An arginine on a loop of the target offers a binder both a positive charge and a long side chain to pack against. It sits in a site of loops and strands on a BPSL0067 family protein from Pseudoduganella aquatica, and the binder is a nanobody.

Target sequence: MPYTYSKVDDLQKTDMVGSHQCVALVQVYAGAPSTLAWRKGDDVVGNAAIKKGTAIATFIDAKYPNRSTGNHAAFYLKDGVGGIYIMDQWKTKPGGKVSSRFIPRLGKHKKGRFIRPSNNADAYSIIE

Starting nanobody: EVQLVESGGGLVQAGGSLRLSCVASGISVEDALLAWYRQPPGNERDWVATIFREKTFYADSVKGRFTVSRDNAKNTLYLQMNSLEPEDTATYYCWDMDREIWGQGTLVTVSS

A model of the two together, with the target as the first chain:
Amino acid sequence: MPYTYSKVDDLQKTDMVGSHQCVALVQVYAGAPSTLAWRKGDDVVGNAAIKKGTAIATFIDAKYPNRSTGNHAAFYLKDGVGGIYIMDQWKTKPGGKVSSRFIPRLGKHKKGRFIRPSNNADAYSIIE
Amino acid sequence: EVQLVESGGGLVQAGGSLRLSCVASGISVEDALLAWYRQPPGNERDWVATIFREKTFYADSVKGRFTVSRDNAKNTLYLQMNSLEPEDTATYYCWDMDREIWGQGTLVTVSS
């Protein structure tokens, strides 16, 4: 079952929460559990059923990676042409606030790994 | 040290054109994931356009009027803005998405 926060638009320009890491946003507002419990749901891109405020993340081998870089979590806002809009935070985000941004579809390298996964809409799936 | 410096802003009549420049140092624009954002007076920064290698992406509000491009030899990102409207009035910023570096911005004012 996805984790959602219906008031996600109200988060724009608000103070960061928790540890200020990206995962804290979806844990605090949507009640997402520890990242160890996260399961990879459906892909975000091309998903007509996804709702605004759904918690999404990058996954490797259907797990949220325990790495310092290359992984990210956010709220889905809406589709854009060639990508998606998300609401997110991270500790060093310019401006220091929760804010929305556009993430383009960058596809995969020839060997099948996503190009720059944290900034690539194709790399995002629903957190379940 | 990575720096992005915008220029080319100014006052223009509605219907006019401007080209903005973002000169990069410490990185190569050829391999960077770069975007233009704009901040209208009293508002939040809004996404305008993104470029990565041969791919370009545009917000609906500027599609068909604005073109993002780069000149690798000059290490410079451009935003060509045509058919400008008063609603395009904003400070325009370039952004390196992976390195999380913003430029200082360049002001564009479109008068009616």

Numbering runs sequentially along each chain and follows no antibody scheme. All structures and outcomes here are computational predictions, judged at the binding interface, and none is measured. Each variant is made from and compared with the template, the best design up to that point.

The first variant has asparagine in place of both Asp31 and Leu33 in the nanobody's CDR1, and glutamate in place of Asp98 in CDR3. The backbone of Asp31 hydrogen-bonds to target Arg116, and Leu33 rests against target Asn119. Asp98 engages both, with packing and a salt bridge to the arginine and a hydrogen bond to the asparagine. The combination is predicted to be very unfavorable for binding. No reliable binding mode emerges. Glutamate keeps the charge but reaches farther, and Asn33 gives up a nonpolar surface, so either could contribute.

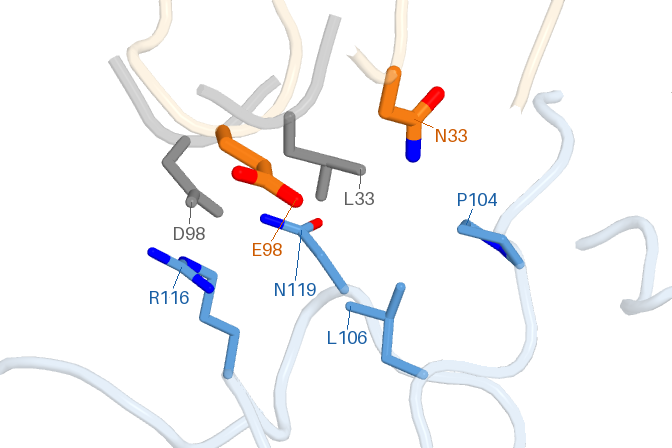
Asparagine in place of Leu33 and glutamate in place of Asp98 near target Arg116 and Asn119, with old side chains gray, new ones orange and target residues blue. Each close-up shows one of several predicted models, with close polar atoms joined by dashes; a bond that most other predictions lack is treated as absent in the text.

With tryptophan in place of Thr50, a CDR2 residue that only grazes target Phe102 and Pro104, the model shows greatly impaired binding. Trp50 gains a hydrogen bond to the backbone of Phe102, and Leu33 now reaches target Arg116. However, the nanobody's Trp47 loses target Tyr85, Glu100 loses its hydrogen bond to target Trp90, and Glu44 slides from target Lys13 toward Gly95 and Lys97. Such scattered changes suggest that the bulky ring shifts the whole nanobody.

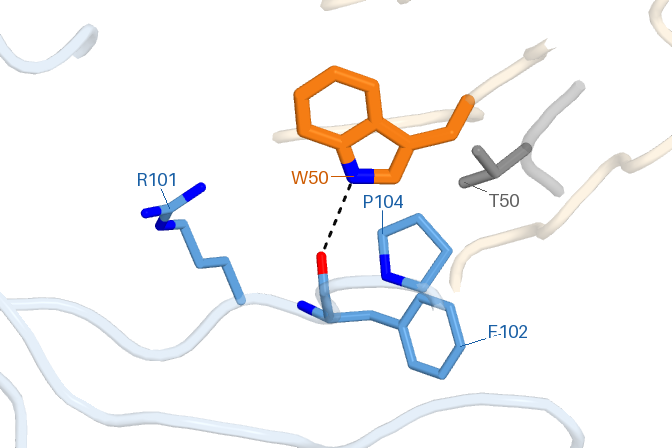
Tryptophan in place of Thr50, with target Arg101, Phe102 and Pro104.

Next comes glutamine in place of Met97, a CDR3 residue that lies against target Asn119. The model says this weakens the interface. Gln97 keeps the contact and even adds a hydrogen bond to Asn119, so the contacts alone do not explain the loss. One possibility is that the bond fails to repay the cost of removing water from a polar amide.

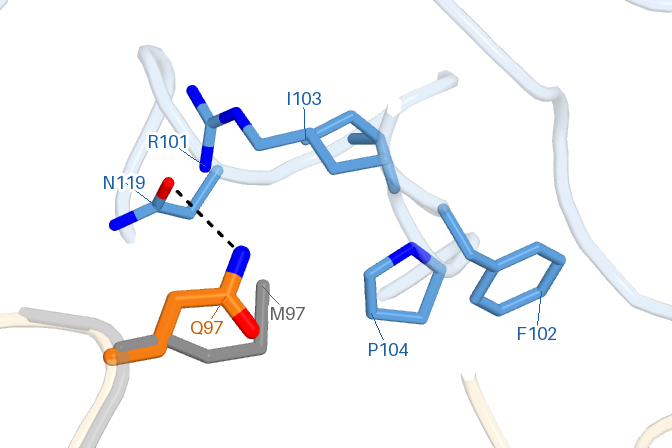
Glutamine in place of Met97, with target Arg101, Phe102, Pro104 and Asn119.

Another variant carries only tyrosine in place of Asp98, the partner of target Arg116 and Asn119. The result is a large loss in predicted binding relative to the template. The nanobody finds no dependable placement. Tyrosine is uncharged and much larger, so the likely causes are the missing salt bridge and a poor fit between the two target residues.

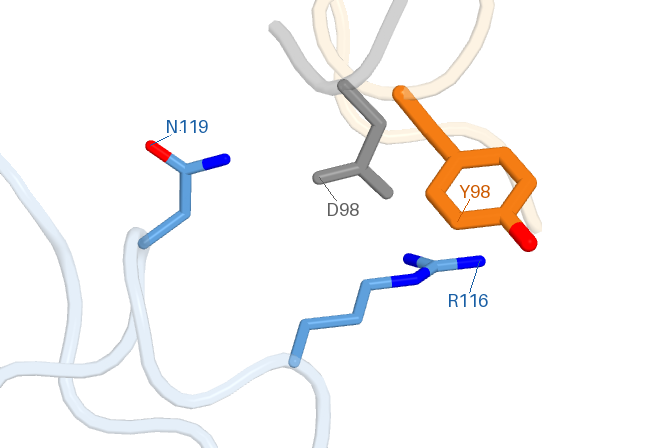
Tyrosine in place of Asp98, with target Arg116 and Asn119.

Threonine in place of Asp31 is combined with two CDR2 substitutions, serine in place of Phe52 and arginine in place of Lys55. Asp31 bonds through its backbone to target Arg116, Phe52 nestles against target Leu106, Ile115 and Arg116, and Lys55 hydrogen-bonds to the backbone of Leu106. Predicted binding suffers badly, and the modelled complex becomes uncertain. Serine is too small and polar to cover that largely hydrophobic patch, which makes it a plausible cause, though it is not tested alone.

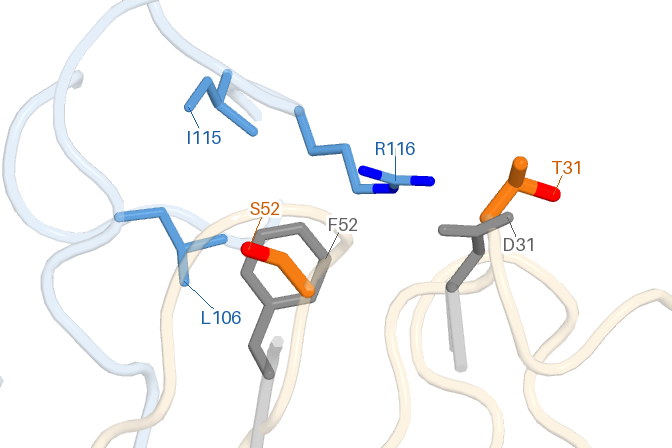
Serine in place of Phe52 and threonine in place of Asp31, with target Leu106, Ile115 and Arg116.

The next variant has alanine in place of Leu33, tyrosine in place of Asp98 and glycine in place of Glu100. Leu33 touches target Asn119, and Asp98 holds both Asn119 and Arg116. Glu100, in CDR3, hydrogen-bonds to target Trp90 and Thr92 and leans on Trp90 and Pro94. The set is predicted to be strongly unfavorable for binding, and it yields no trustworthy complex. Tyr98 already causes a large loss by itself, so little can be learned about the two shortened side chains.

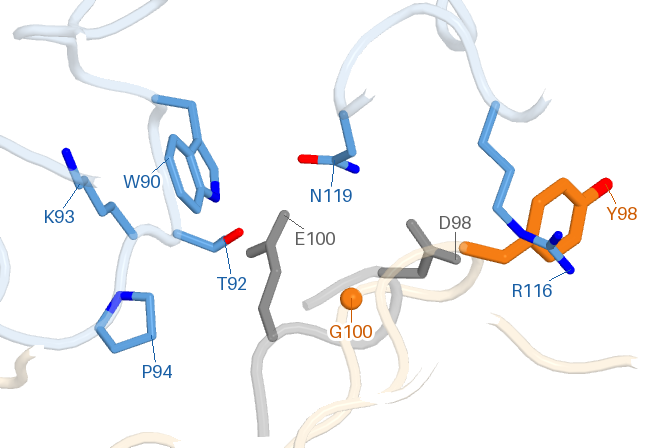
Tyrosine in place of Asp98 and glycine in place of Glu100, with target Trp90, Thr92, Pro94, Arg116 and Asn119.

Within CDR2, asparagine in place of Lys55 is paired with leucine in place of Phe57. Lys55 reaches the backbone of target Leu106, while Phe57 lies across target Gly82, Phe102 and Pro104. Modelled binding is severely impaired, with no clear docking position. Asparagine may be too short to reach the backbone, and leucine lacks the flat face that suits glycine, proline and aromatic neighbors. Their shares of the loss cannot be separated.

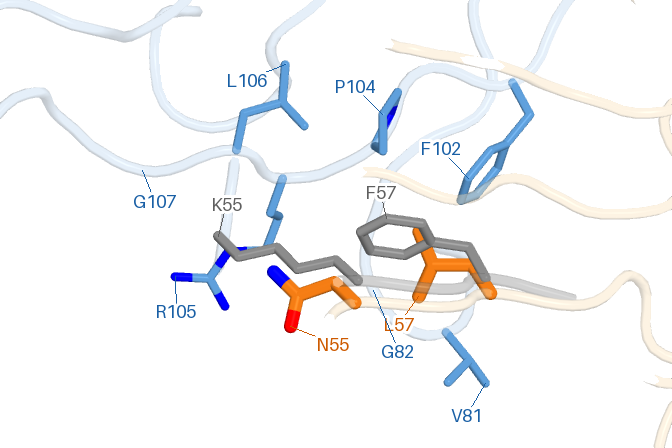
Leucine in place of Phe57 and asparagine in place of Lys55, with target Gly82, Phe102, Pro104 and Leu106.

Arginine in place of Lys55 also appears with glutamine in place of Glu100. The old residues hydrogen-bond to the backbone of target Leu106 and to target Trp90 and Thr92, respectively. The model says the pair leaves the interface about as strong as before, and the starting design remains the template. Arg55 keeps the backbone bond and adds packing against Leu106, while Gln100 reproduces the contacts of glutamate. Position 100 therefore seems to need a hydrogen-bonding group more than a charge.

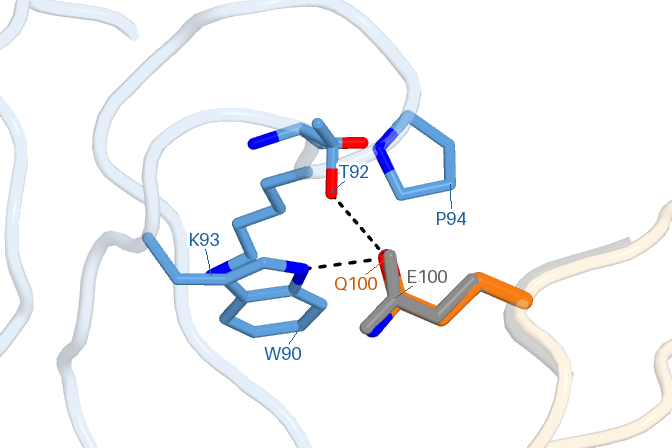
Glutamine in place of Glu100, with target Trp90, Thr92 and Pro94.

A single substitution puts tryptophan in place of Phe57, the ring that covers target Gly82, Phe102 and Pro104. The result is a gain in predicted binding, and this variant becomes the template. Trp57 keeps all three contacts, extends to target Leu106 and hydrogen-bonds to the backbone of Gly82. The indole probably suits this spot because it offers both a broader face and an NH donor, which phenylalanine lacks.

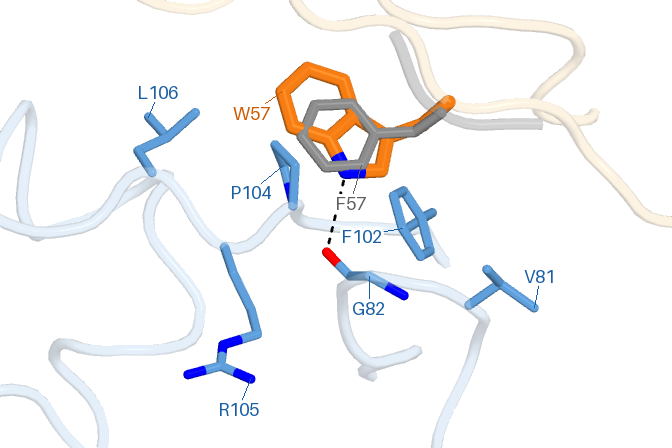
Tryptophan in place of Phe57, with target Gly82, Phe102, Pro104 and Leu106.

On the Trp57 template, Asp98 still forms its salt bridge to target Arg116 and its hydrogen bond to target Asn119. With tyrosine in place of Asp98, predicted binding again suffers greatly. This time the contacts can be read: Tyr98 packs against Arg116 but makes neither polar interaction, and the nanobody's Phe52 loses touch with the arginine. Packing by a ring appears to be a poor substitute for the carboxylate.

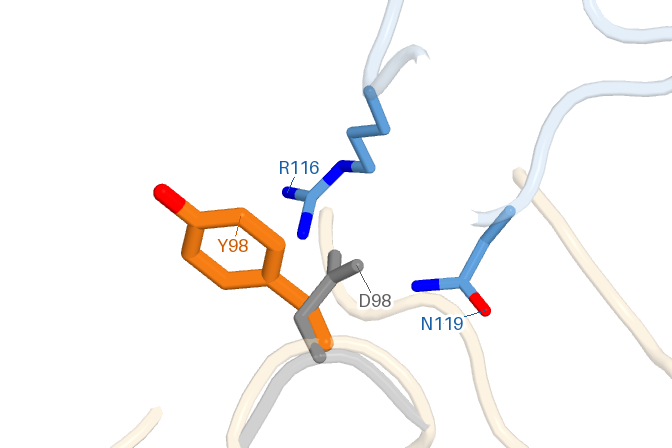
Tyrosine in place of Asp98 on the Trp57 template, with target Arg116 and Asn119.

One variant changes all three CDRs, with tyrosine in place of Leu33, arginine in place of Trp57 and phenylalanine in place of Glu100. Leu33 touches target Asn119, Trp57 covers the patch around target Pro104, and Glu100 bonds to target Trp90 and Thr92. These substitutions are predicted to be highly unfavorable for binding, and no convincing arrangement is found. Arg57 would bring charge to a mostly nonpolar surface, Phe100 has no side-chain hydrogen bonds to offer, and Tyr33 adds bulk. Any of these could be responsible.

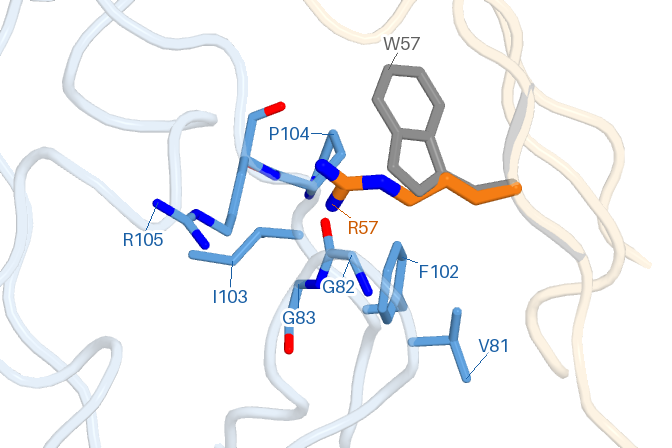
Arginine in place of Trp57, laid onto the template's pose, with target Val81, Gly82, Phe102 and Pro104.

Threonine in place of Ser28 in CDR1 comes with tyrosine in place of Arg53 and arginine in place of Lys55 in CDR2. None of the old residues has a steady target contact in this template. The model shows improved binding, and all three substitutions are carried forward. Thr28 and Tyr53 make no lasting contact either, Arg55 just brushes target Arg105 and Leu106, and the nanobody's Trp95 gains packing against target Arg101. These contacts explain little. Arg53 lies near target Arg116 in the starting design, so removing a like charge may help, but that effect is not isolated.

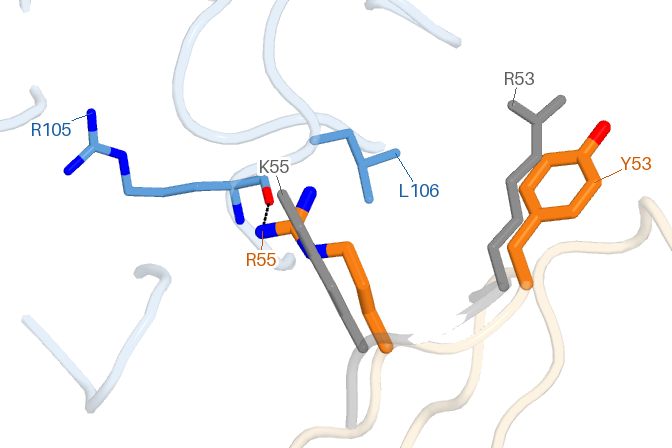
Arginine in place of Lys55 and tyrosine in place of Arg53, with target Arg105 and Leu106.

The following variant has aspartate in place of Trp95, a CDR3 residue now resting on target Trp90 and Arg101. The model says the interface keeps roughly its strength, and the template is unchanged. Asp95 has no persistent contact with the target, which suggests that the tryptophan's packing contributes little despite its size.

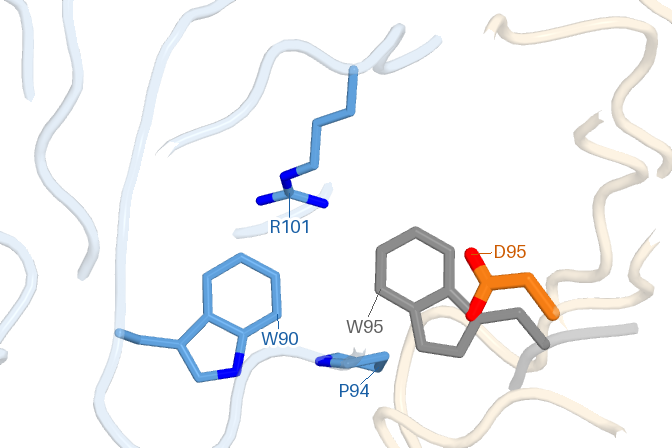
Aspartate in place of Trp95, with target Trp90, Pro94 and Arg101.

Glutamine in place of Thr50 is tried together with isoleucine in place of Trp57. Thr50 only skims target Pro104, whereas Trp57 bonds to the backbone of target Gly82 and spans Gly82, Phe102, Pro104 and Leu106. The result is a large predicted loss relative to the template, without a well-defined complex. Isoleucine supplies neither the flat ring nor the NH donor, and glutamine may crowd position 50 as tryptophan seems to. Either or both could be the cause.

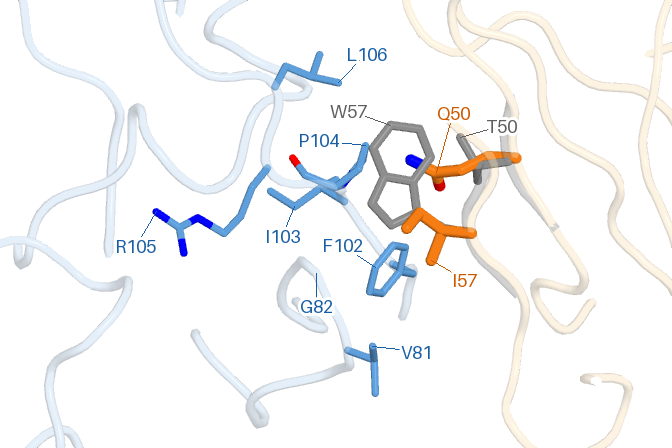
Isoleucine in place of Trp57 and glutamine in place of Thr50, laid onto the template's pose, with target Gly82, Phe102, Pro104 and Leu106.

Serine in place of Thr28 restores the starting residue at a position with no steady target contact. It is paired with aspartate in place of Glu100, which hydrogen-bonds to target Trp90 and Thr92 and packs against Trp90. Predicted binding improves, and this becomes the template. Ser28 stays out of the interface, Asp100 keeps the contacts of glutamate, and framework residue Arg45 now meets target Pro94. A shorter side chain may make the same bonds with less flexibility to lose, although the two substitutions are not tested separately.

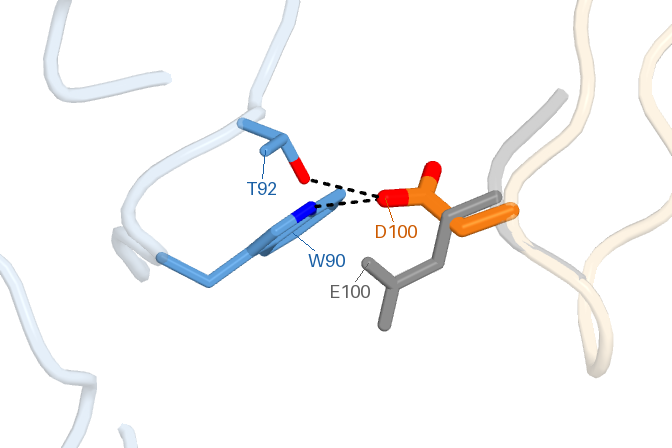
Aspartate in place of Glu100, with target Trp90 and Thr92.

A CDR3 variant has arginine in place of Met97, asparagine in place of Asp98 and lysine in place of Asp100. Met97 packs against target Asn119 and bonds to it through the backbone, Asp98 holds target Arg116 and Asn119, and Asp100 bonds to target Trp90 and Thr92. The combination is predicted to be very unfavorable for binding, and the nanobody has no credible position on the target. The loop loses two negative charges and gains two positive ones near target Arg101 and Arg116, so repulsion and the missing salt bridge are likely contributors.

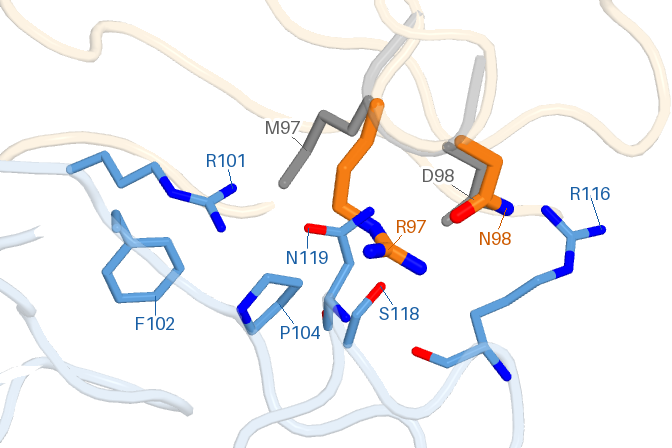
Arginine in place of Met97 and asparagine in place of Asp98, laid onto the template's pose, with target Arg101, Arg116 and Asn119.

The best design overall differs from the start by Tyr53, Arg55, Trp57 and Asp100. It is predicted to bind far better than the starting nanobody, with a confidently modelled interface.

Final nanobody: EVQLVESGGGLVQAGGSLRLSCVASGISVEDALLAWYRQPPGNERDWVATIFYERTWYADSVKGRFTVSRDNAKNTLYLQMNSLEPEDTATYYCWDMDRDIWGQGTLVTVSS

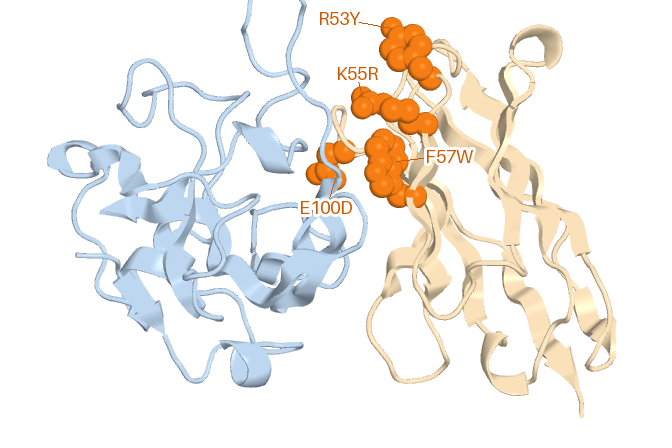
The whole final complex, with the target pale blue, the nanobody pale orange and the side chains that differ from the start as orange spheres.

Against this target, the predictions favor aspartate at nanobody position 98, paired with target Arg116 and Asn119, and tryptophan at 57, spread over target Gly82, Phe102, Pro104 and Leu106. These two have the clearest support, from single substitutions. Methionine at 97 is preferred to glutamine, and position 50 appears to need a small side chain such as threonine. With less direct evidence, the predictions favor a hydrogen-bond acceptor at 100 for target Trp90 and Thr92, with aspartate in the best design. They likewise favor keeping Phe52 against target Leu106 and Ile115, Leu33 against target Asn119, and a long hydrogen-bond donor at 55 for the backbone of target Leu106. Position 95 tolerates the loss of its ring.

The predictions argue against tryptophan at 50 and tyrosine at 98. Nonaromatic residues at 57 and added positive charge in CDR3 also look best avoided, although they appear only alongside other substitutions.